# Side-chain replacements in an antibody Fv designed against NirD

Target, the nitrite reductase small subunit NirD from Pseudomonadota: MDKMTNWTDICDVNDILPNSGRAALYGGEQVAIFRITRNGKDAYFAVGNYDPCSGANVMSRGIVGNIGDKTVVASPVYKQHFCLDTGECLEEGQNLKTWPVRVEGDRVLLTS

Starting Fv: VH: QVQLQESGPGLVKPSQTLSLTCSFSGFSLTDEVDGIGWIRQPSGKGLEWLAHILWDGGTNYNPSLKSRLTISKDTSKNQVSLKITSVTAADTAVYFCAHADEETLVLAYWGQGTLVTVSS VL: DIQMTQSTSSLSASVGDRVTITCRASQSIYFELNWYQQKPGKAVKLLIYYVSNLASGVPSRFSGSGSGTDYTLTISSLQQEDFATYFCQQDLGKSWTFGQGTKLEIK

Structure prediction before any mutation:
Amino acid sequence: MDKMTNWTDICDVNDILPNSGRAALYGGEQVAIFRITRNGKDAYFAVGNYDPCSGANVMSRGIVGNIGDKTVVASPVYKQHFCLDTGECLEEGQNLKTWPVRVEGDRVLLTS
Amino acid sequence: QVQLQESGPGLVKPSQTLSLTCSFSGFSLTDEVDGIGWIRQPSGKGLEWLAHILWDGGTNYNPSLKSRLTISKDTSKNQVSLKITSVTAADTAVYFCAHADEETLVLAYWGQGTLVTVSS
Amino acid sequence: DIQMTQSTSSLSASVGDRVTITCRASQSIYFELNWYQQKPGKAVKLLIYYVSNLASGVPSRFSGSGSGTDYTLTISSLQQEDFATYFCQQDLGKSWTFGQGTKLEIK
Repeated sequence: MDKMTNWTDICDVNDILPNSGRAALYGGEQVAIFRITRNGKDAYFAVGNYDPCSGANVMSRGIVGNIGDKTVVASPVYKQHFCLDTGECLEEGQNLKTWPVRVEGDRVLLTS
Repeated sequence: QVQLQESGPGLVKPSQTLSLTCSFSGFSLTDEVDGIGWIRQPSGKGLEWLAHILWDGGTNYNPSLKSRLTISKDTSKNQVSLKITSVTAADTAVYFCAHADEETLVLAYWGQGTLVTVSS
Repeated sequence: DIQMTQSTSSLSASVGDRVTITCRASQSIYFELNWYQQKPGKAVKLLIYYVSNLASGVPSRFSGSGSGTDYTLTISSLQQEDFATYFCQQDLGKSWTFGQGTKLEIK
């Protein structure tokens, strides 16, 4: 045990609708937090809200879906697809930054 | 209720500039991810996308026509304009404007179209 | 630029028929595929967005499917009001393209 991870309380889990995203500020950056509901279970992912294809902070409005075994979000403007777990752009382009996400009770937490 | 209405000159002579206006209501083109596109259809033919303009002023053009097209907006008047320079008979078509809304993120609402004929 | 091909330009069918209209993209479009209906004298109407989502007010007899480069529009039981031209459209990226259209005619 070499370091204590500092987790920041961001929001309630119910502030994010199932299979959708919500923007939040963390460390001076806009972060889009996605709640993915499959088979009654939730998983949470955090990516940059800045859409590198449109130049606007709109990724939280993106369309969630699946391509193969990857869970993705599509840019709401130009529809480029980003892996929610890695930030990888499936169309040859800039990737999104990602943040670790954890849920404790009904609170969504981020760390760097 | 979203509504769009195209207006244009009806008849334009070759080599002139075609100017079109889309007047709209039911949205203001200022909400994030809203947009308006222009599409045309020559008689008996398919649909061809020309350009679109976004809430933040971003614009994109059909690459094959880009050098001749200019799209602009005046949000205080709820209008979007399209100009096409150096027209020829190939530009004779019905011209539509259409709204990309925040719910579907695609061209969900279309105007009725306006016919423009390019003829000497 | 991504080309969209509707291999059938016209298709004849009778009321009650099941009709399938196909659309092929020149490269993968990752489900960014929409369908539009155009009737003579009427505005162009969005039918389906993102492959399979029905637009508001569209009857459930319309459905869409597909992946990669190959997409389909299906009308499960054709009605008199469904005789129209159907266009697919891709909206991946900054340059959008339509298919050539498939005209559905009375047999």

Binder residues carry the label VH or VL, and numbering is sequential along each chain rather than by an antibody scheme. All structures and effects on binding are computed with a model, not measured.

The site on NirD combines nonpolar residues (Ala56, Val58, Ile63, Ile67, Pro76, Val77) with Arg61, Tyr78, Lys79, His81 and Glu91. In the starting design, VH Trp55 covers target Ala56, Val58 and Val77, while VH Glu32 and VH Glu102 form salt bridges with target Arg61. CDR-L1 lies against target Ile67 and His81, and CDR-L3 meets target Tyr78 and Lys79.

## The VL contacts at target Tyr78 and His81

The first design, VL Y30Q + D91K + K94D, ranks far worse than the start. Originally, VL Tyr30 rests on target Ile67, His81 and Glu91, VL Asp91 pairs with target Lys79, and VL Lys94 lies along target Tyr78. The variant cannot be placed reliably, so its contacts are unknown. Losing a ring and setting lysine opposite lysine are plausible costs, but the replacements are not separated here.

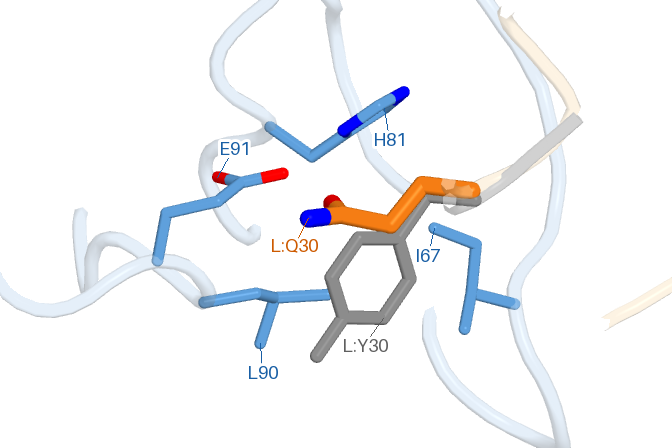
VL Y30Q laid onto the earlier pose near target Ile67, His81, Leu90 and Glu91, with the old side chain gray, the new one orange and the target blue. Each close-up shows one of several predicted models, with close polar atoms joined by dashes; some don't hold up in repeat predictions, and the text doesn't count them.

VL G93V ranks worse than the starting design. The glycine forms a hydrogen bond from its backbone to that of target Tyr78, and the valine variant has no dependable binding geometry. A branched side chain may crowd this close approach or disfavor the loop shape that glycine allows.

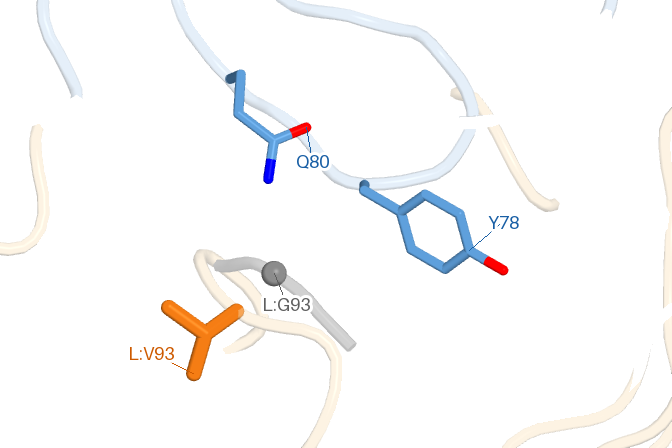
VL G93V superimposed on the earlier pose, beside target Tyr78 and Gln80.

With VL Y30F, the design ranks better and becomes the best design so far. The ring stays against target Ile67 and His81, gives up target Glu91, and the residue gains a backbone hydrogen bond to His81. Across the interface, VH Asp31 takes over from VH Glu32 in the salt bridge to target Arg61. Removing the hydroxyl may let the ring settle more favorably, although the distant shifts could also contribute.

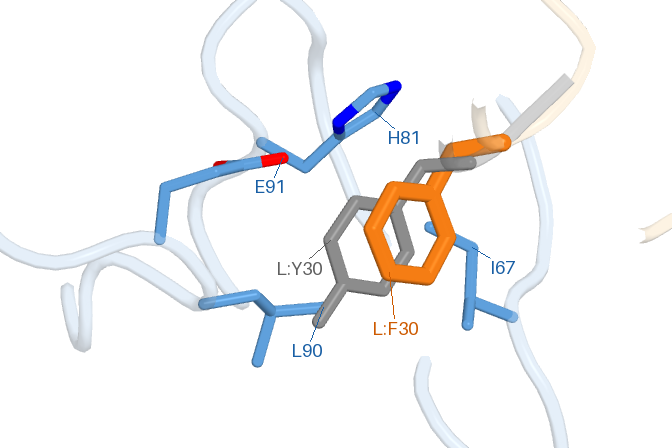
VL Y30F with target Ile67, His81, Leu90 and Glu91.

## CDR-H1 and the surroundings of target Lys79

Adding VH V33L gives a design that ranks worse. Leucine touches target Val58, Arg61 and Pro76 just as valine does, so its extra bulk reaches no new partner. Nearby, the salt bridge to target Arg61 passes back to VH Glu32, which leaves target Ala56. These exchanges do not clearly explain the decline.

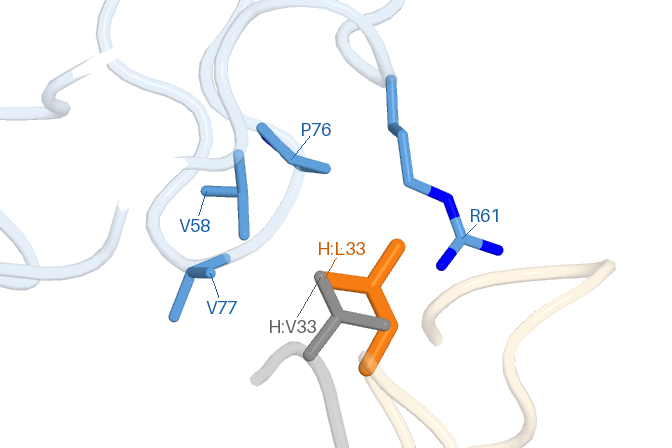
VH V33L among target Val58, Arg61, Pro76 and Val77.

The combination VH D56N + VL E32W + VL L92Y ranks better, and all three replacements are carried forward. VL Trp32 preserves the glutamate's contacts with target Lys79 and His81, including a hydrogen bond to His81, and extends to target Ile63 and Ala74. Where VL Leu92 meets only target Lys79, tyrosine adds target His81 and Glu91, hydrogen bonding to the latter. VH residue 56 only grazes target Ser54 in either form, and VH Leu105 loses its backbone hydrogen bond to target Lys79. The broader coverage by aromatic rings bearing polar groups is a likely explanation, but no single replacement can be credited.

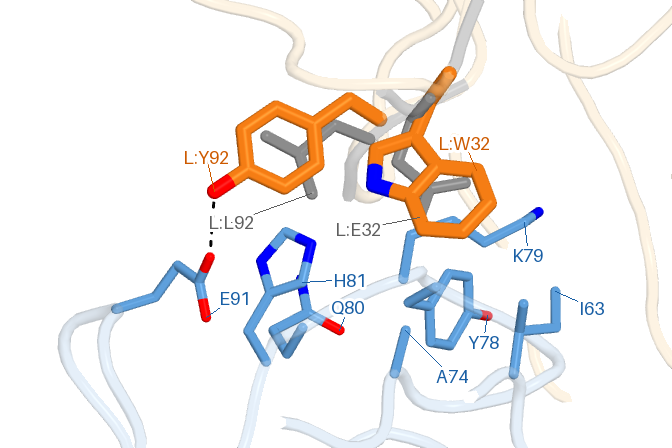
VL E32W + L92Y with target Ile63, Ala74, Tyr78, Lys79, Gln80, His81 and Glu91.

VH N60D + VH E102S + VL Y92L ranks worse than the best design so far. VH Asp60 retains the asparagine's hydrogen bond to target Tyr78 and also leans on that residue. However, serine at VH 102 forfeits the salt bridge to target Arg61, and leucine at VL 92 withdraws from target His81 and Glu91. Either loss could account for the result.

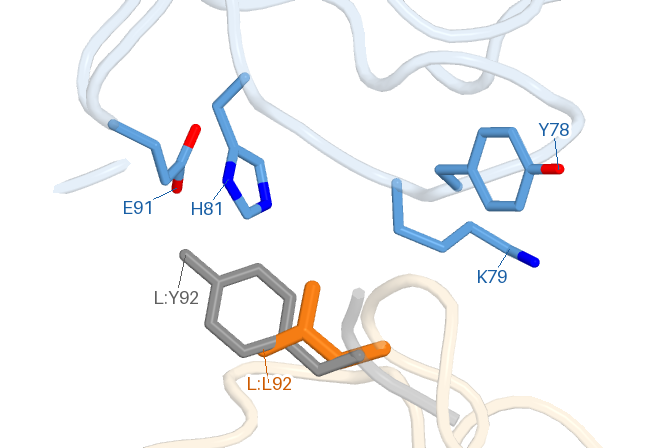
VL Y92L beside target Tyr78, Lys79, His81 and Glu91.

The single replacement VH E32I ranks better and is kept. The glutamate lies against target Ala56 and Val58, whereas isoleucine makes no persistent contact with NirD. Meanwhile, VH Trp55 gains target Val58 and Val77, VH Leu105 moves from target Pro76 to Val77, and the salt bridge from VH Asp31 to target Arg61 disappears. The benefit is therefore probably indirect, perhaps through a closer fit on the nonpolar patch.

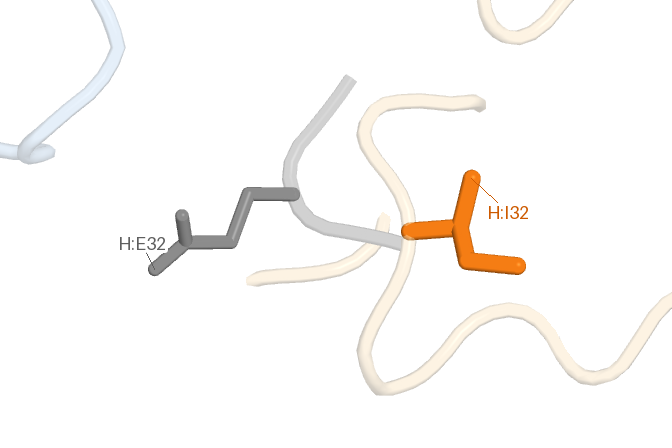
VH E32I, with the old binder laid onto the new pose and no target residue near enough to draw.

## The VL aromatic residues and flanking contacts

For VL F30L, the design ranks far worse. Phenylalanine spans target Ile67 and His81, but leucine holds only His81. This suggests that the position needs the reach and flat face of an aromatic ring.

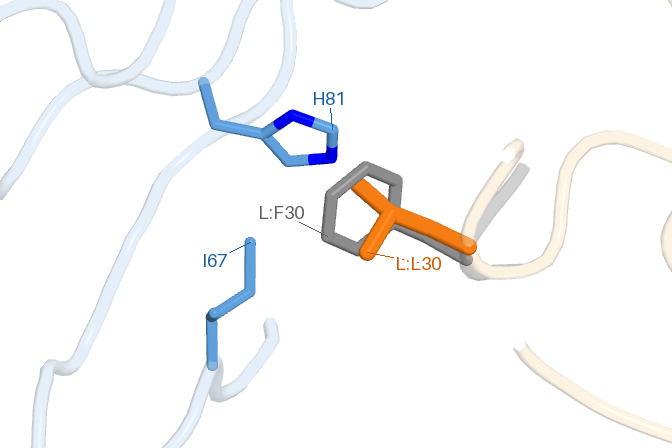
VL F30L next to target Ile67 and His81.

VH V33L + VL F30Y + VL K94R ranks about level with the best design so far and is not adopted. VH Leu33 keeps target Arg61 and trades Val58 for Pro76, while VL Tyr30 covers target Ile67 and His81 as phenylalanine does. VL Arg94 stays on target Tyr78 and adds a hydrogen bond to the backbone of target Cys53. VH Leu33 and VL Tyr30 are each the less favored choice in earlier designs, so their effects may depend on context or be offset here.

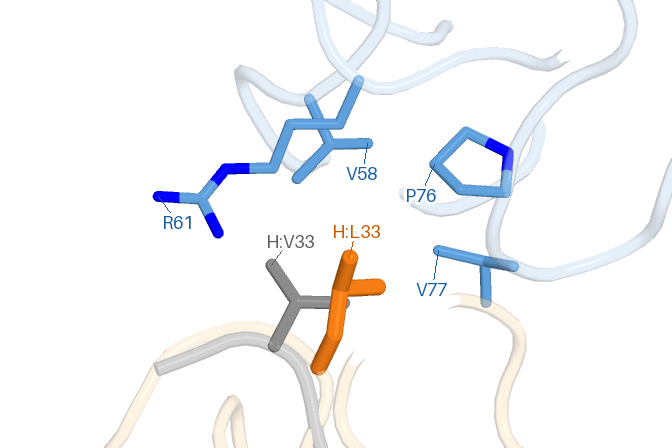
VH V33L with target Val58, Arg61, Pro76 and Val77.

A design carrying VH V33Y + VH T104A + VL Y92M ranks far worse. VH Tyr33 meets target Val58 and Arg61, as valine does. VH Ala104 gains a backbone hydrogen bond to target Lys79, which the threonine only brushes. VL Met92 merely skims target Tyr78 and Lys79, losing the tyrosine's packing and its hydrogen bond to target Glu91, and VL Trp32 no longer rests on target His81. Loosening of this aromatic group is a plausible cause, though bulk at VH 33 may also matter.

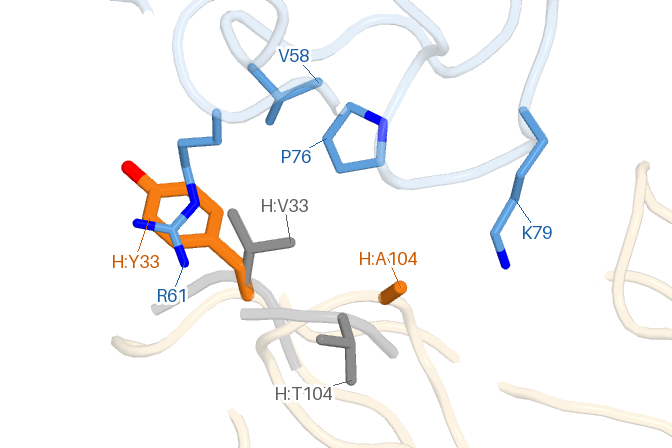
VH V33Y + T104A with target Val58, Arg61, Pro76 and Lys79.

On its own, VL K94R leaves the ranking essentially unchanged, and lysine is retained. Both side chains lie along target Tyr78, and arginine adds hydrogen bonds to that residue and to the backbone of target Cys53. These bring no evident predicted gain, possibly because they replace comparable bonds to water.

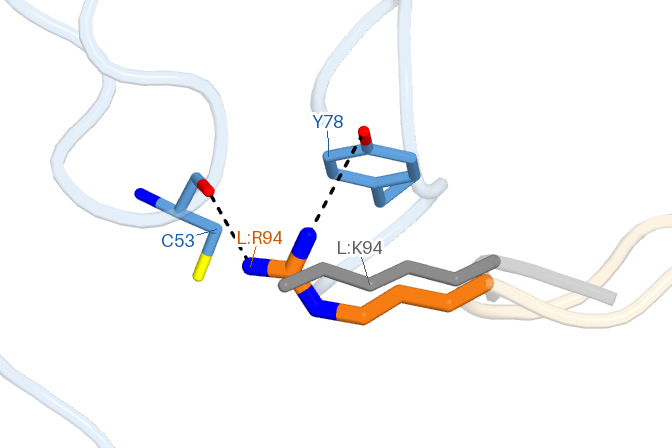
VL K94R beside target Cys53 and Tyr78.

With VL W32Y + Y50E + Y92H, the design ranks far worse. All three original rings contact target Lys79, with VL Trp32 and VL Tyr50 also covering target Ile63. No trustworthy pose emerges for the variant. Smaller rings and a carboxylate near isoleucine would be expected to weaken this packing, but their separate effects are unknown.

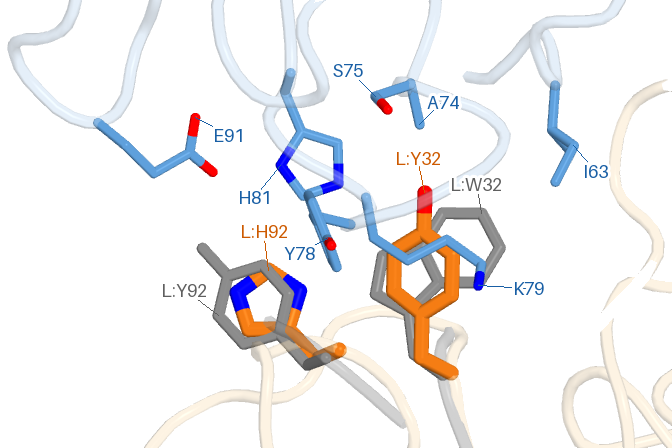
VL W32Y + Y92H laid onto the earlier pose, with target Ile63, Ala74, Ser75, Tyr78, Lys79, His81 and Glu91.

## CDR-L3 and CDR-H2 near target Cys53 and Tyr78

VL G93N ranks far worse than the best design so far. Glycine's main-chain hydrogen bond to target Tyr78 cannot be checked in the variant, whose placement is uncertain. Since polar asparagine and nonpolar valine both lower the ranking, the position probably favors having no side chain.

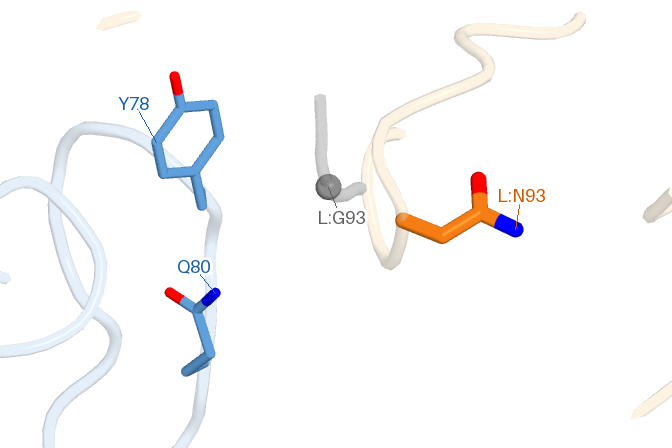
VL G93N near target Tyr78 and Gln80.

The VH G58K design also ranks far worse. Glycine has no lasting contact with the target, whereas lysine touches target Ser54 and hydrogen bonds to the backbone of target Cys53 and Ser54. The added contacts do not explain the drop; strain in CDR-H2 or the cost of partly burying a charge might.

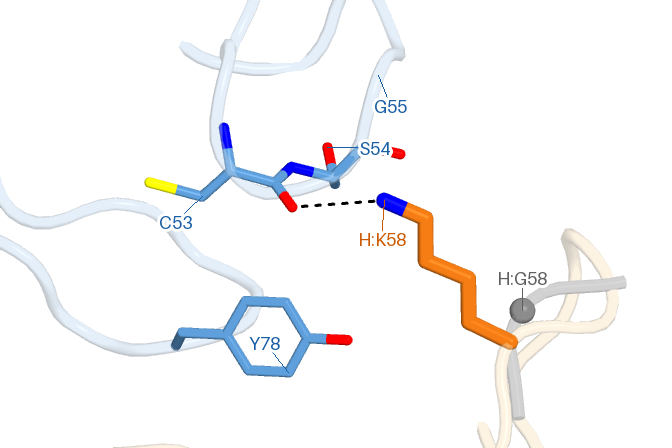
VH G58K with target Cys53, Ser54, Gly55 and Tyr78.

Made alone, VL K94D ranks far worse. Lysine lies along target Tyr78, while the aspartate variant yields no reliable pose. Given that arginine is tolerated, length, positive charge or both appear to matter. This replacement may also account for some of the decline in the first design.

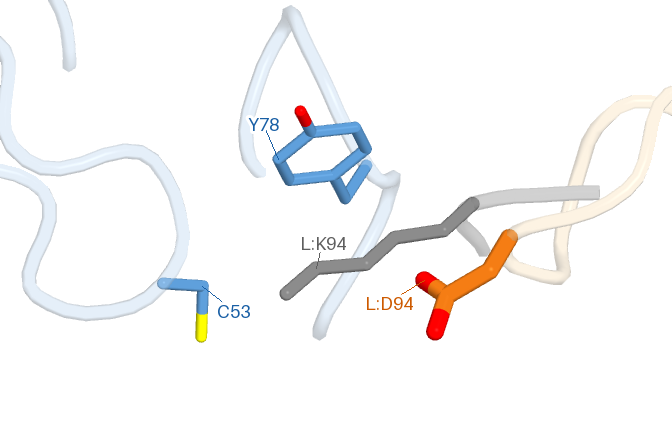
VL K94D superimposed on the earlier pose, near target Cys53 and Tyr78.

## The whole interface

The best design overall carries VH E32I + D56N and VL Y30F + E32W + L92Y. It ranks far better than the start, and its interface is predicted with moderate confidence.

Final Fv: VH: QVQLQESGPGLVKPSQTLSLTCSFSGFSLTDIVDGIGWIRQPSGKGLEWLAHILWNGGTNYNPSLKSRLTISKDTSKNQVSLKITSVTAADTAVYFCAHADEETLVLAYWGQGTLVTVSS VL: DIQMTQSTSSLSASVGDRVTITCRASQSIFFWLNWYQQKPGKAVKLLIYYVSNLASGVPSRFSGSGSGTDYTLTISSLQQEDFATYFCQQDYGKSWTFGQGTKLEIK

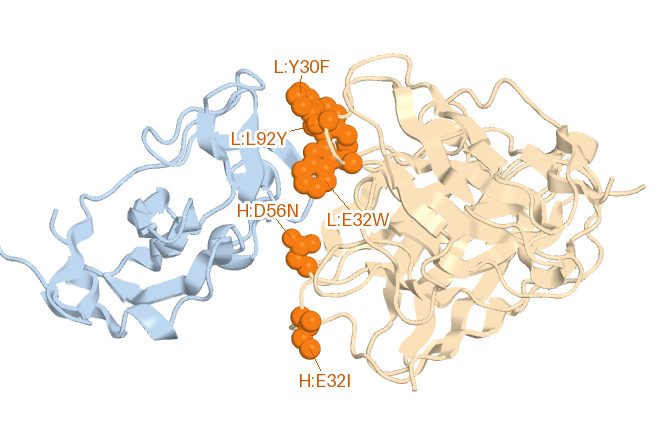
The final complex, with NirD pale blue, the Fv pale orange and the side chains that differ from the start as orange spheres.

The predictions favor aromatic VL side chains over the target surface around Lys79 and His81. VL Phe30 spans target Ile67 and His81, VL Trp32 and VL Tyr50 cover target Ile63 and Lys79, and VL Tyr92 reaches target Glu91. At target Tyr78, they favor glycine at VL 93 and a long, basic residue at VL 94. VL Asp91 keeps its salt bridge to target Lys79, although its contribution is never isolated.

In VH, the favored arrangement places Val33, Trp55 and Leu105 on the nonpolar patch around target Val58 and Val77, with Asn60 hydrogen bonded to target Tyr78. Isoleucine is preferred to glutamate at VH 32, apparently for indirect reasons. The predictions argue against aliphatic substitutes for the VL rings, a side chain at VL 93, aspartate at VL 94 and lysine at VH 58, and they show no gain from enlarging VH 33. Additional hydrogen bonds alone do not assure better predicted binding.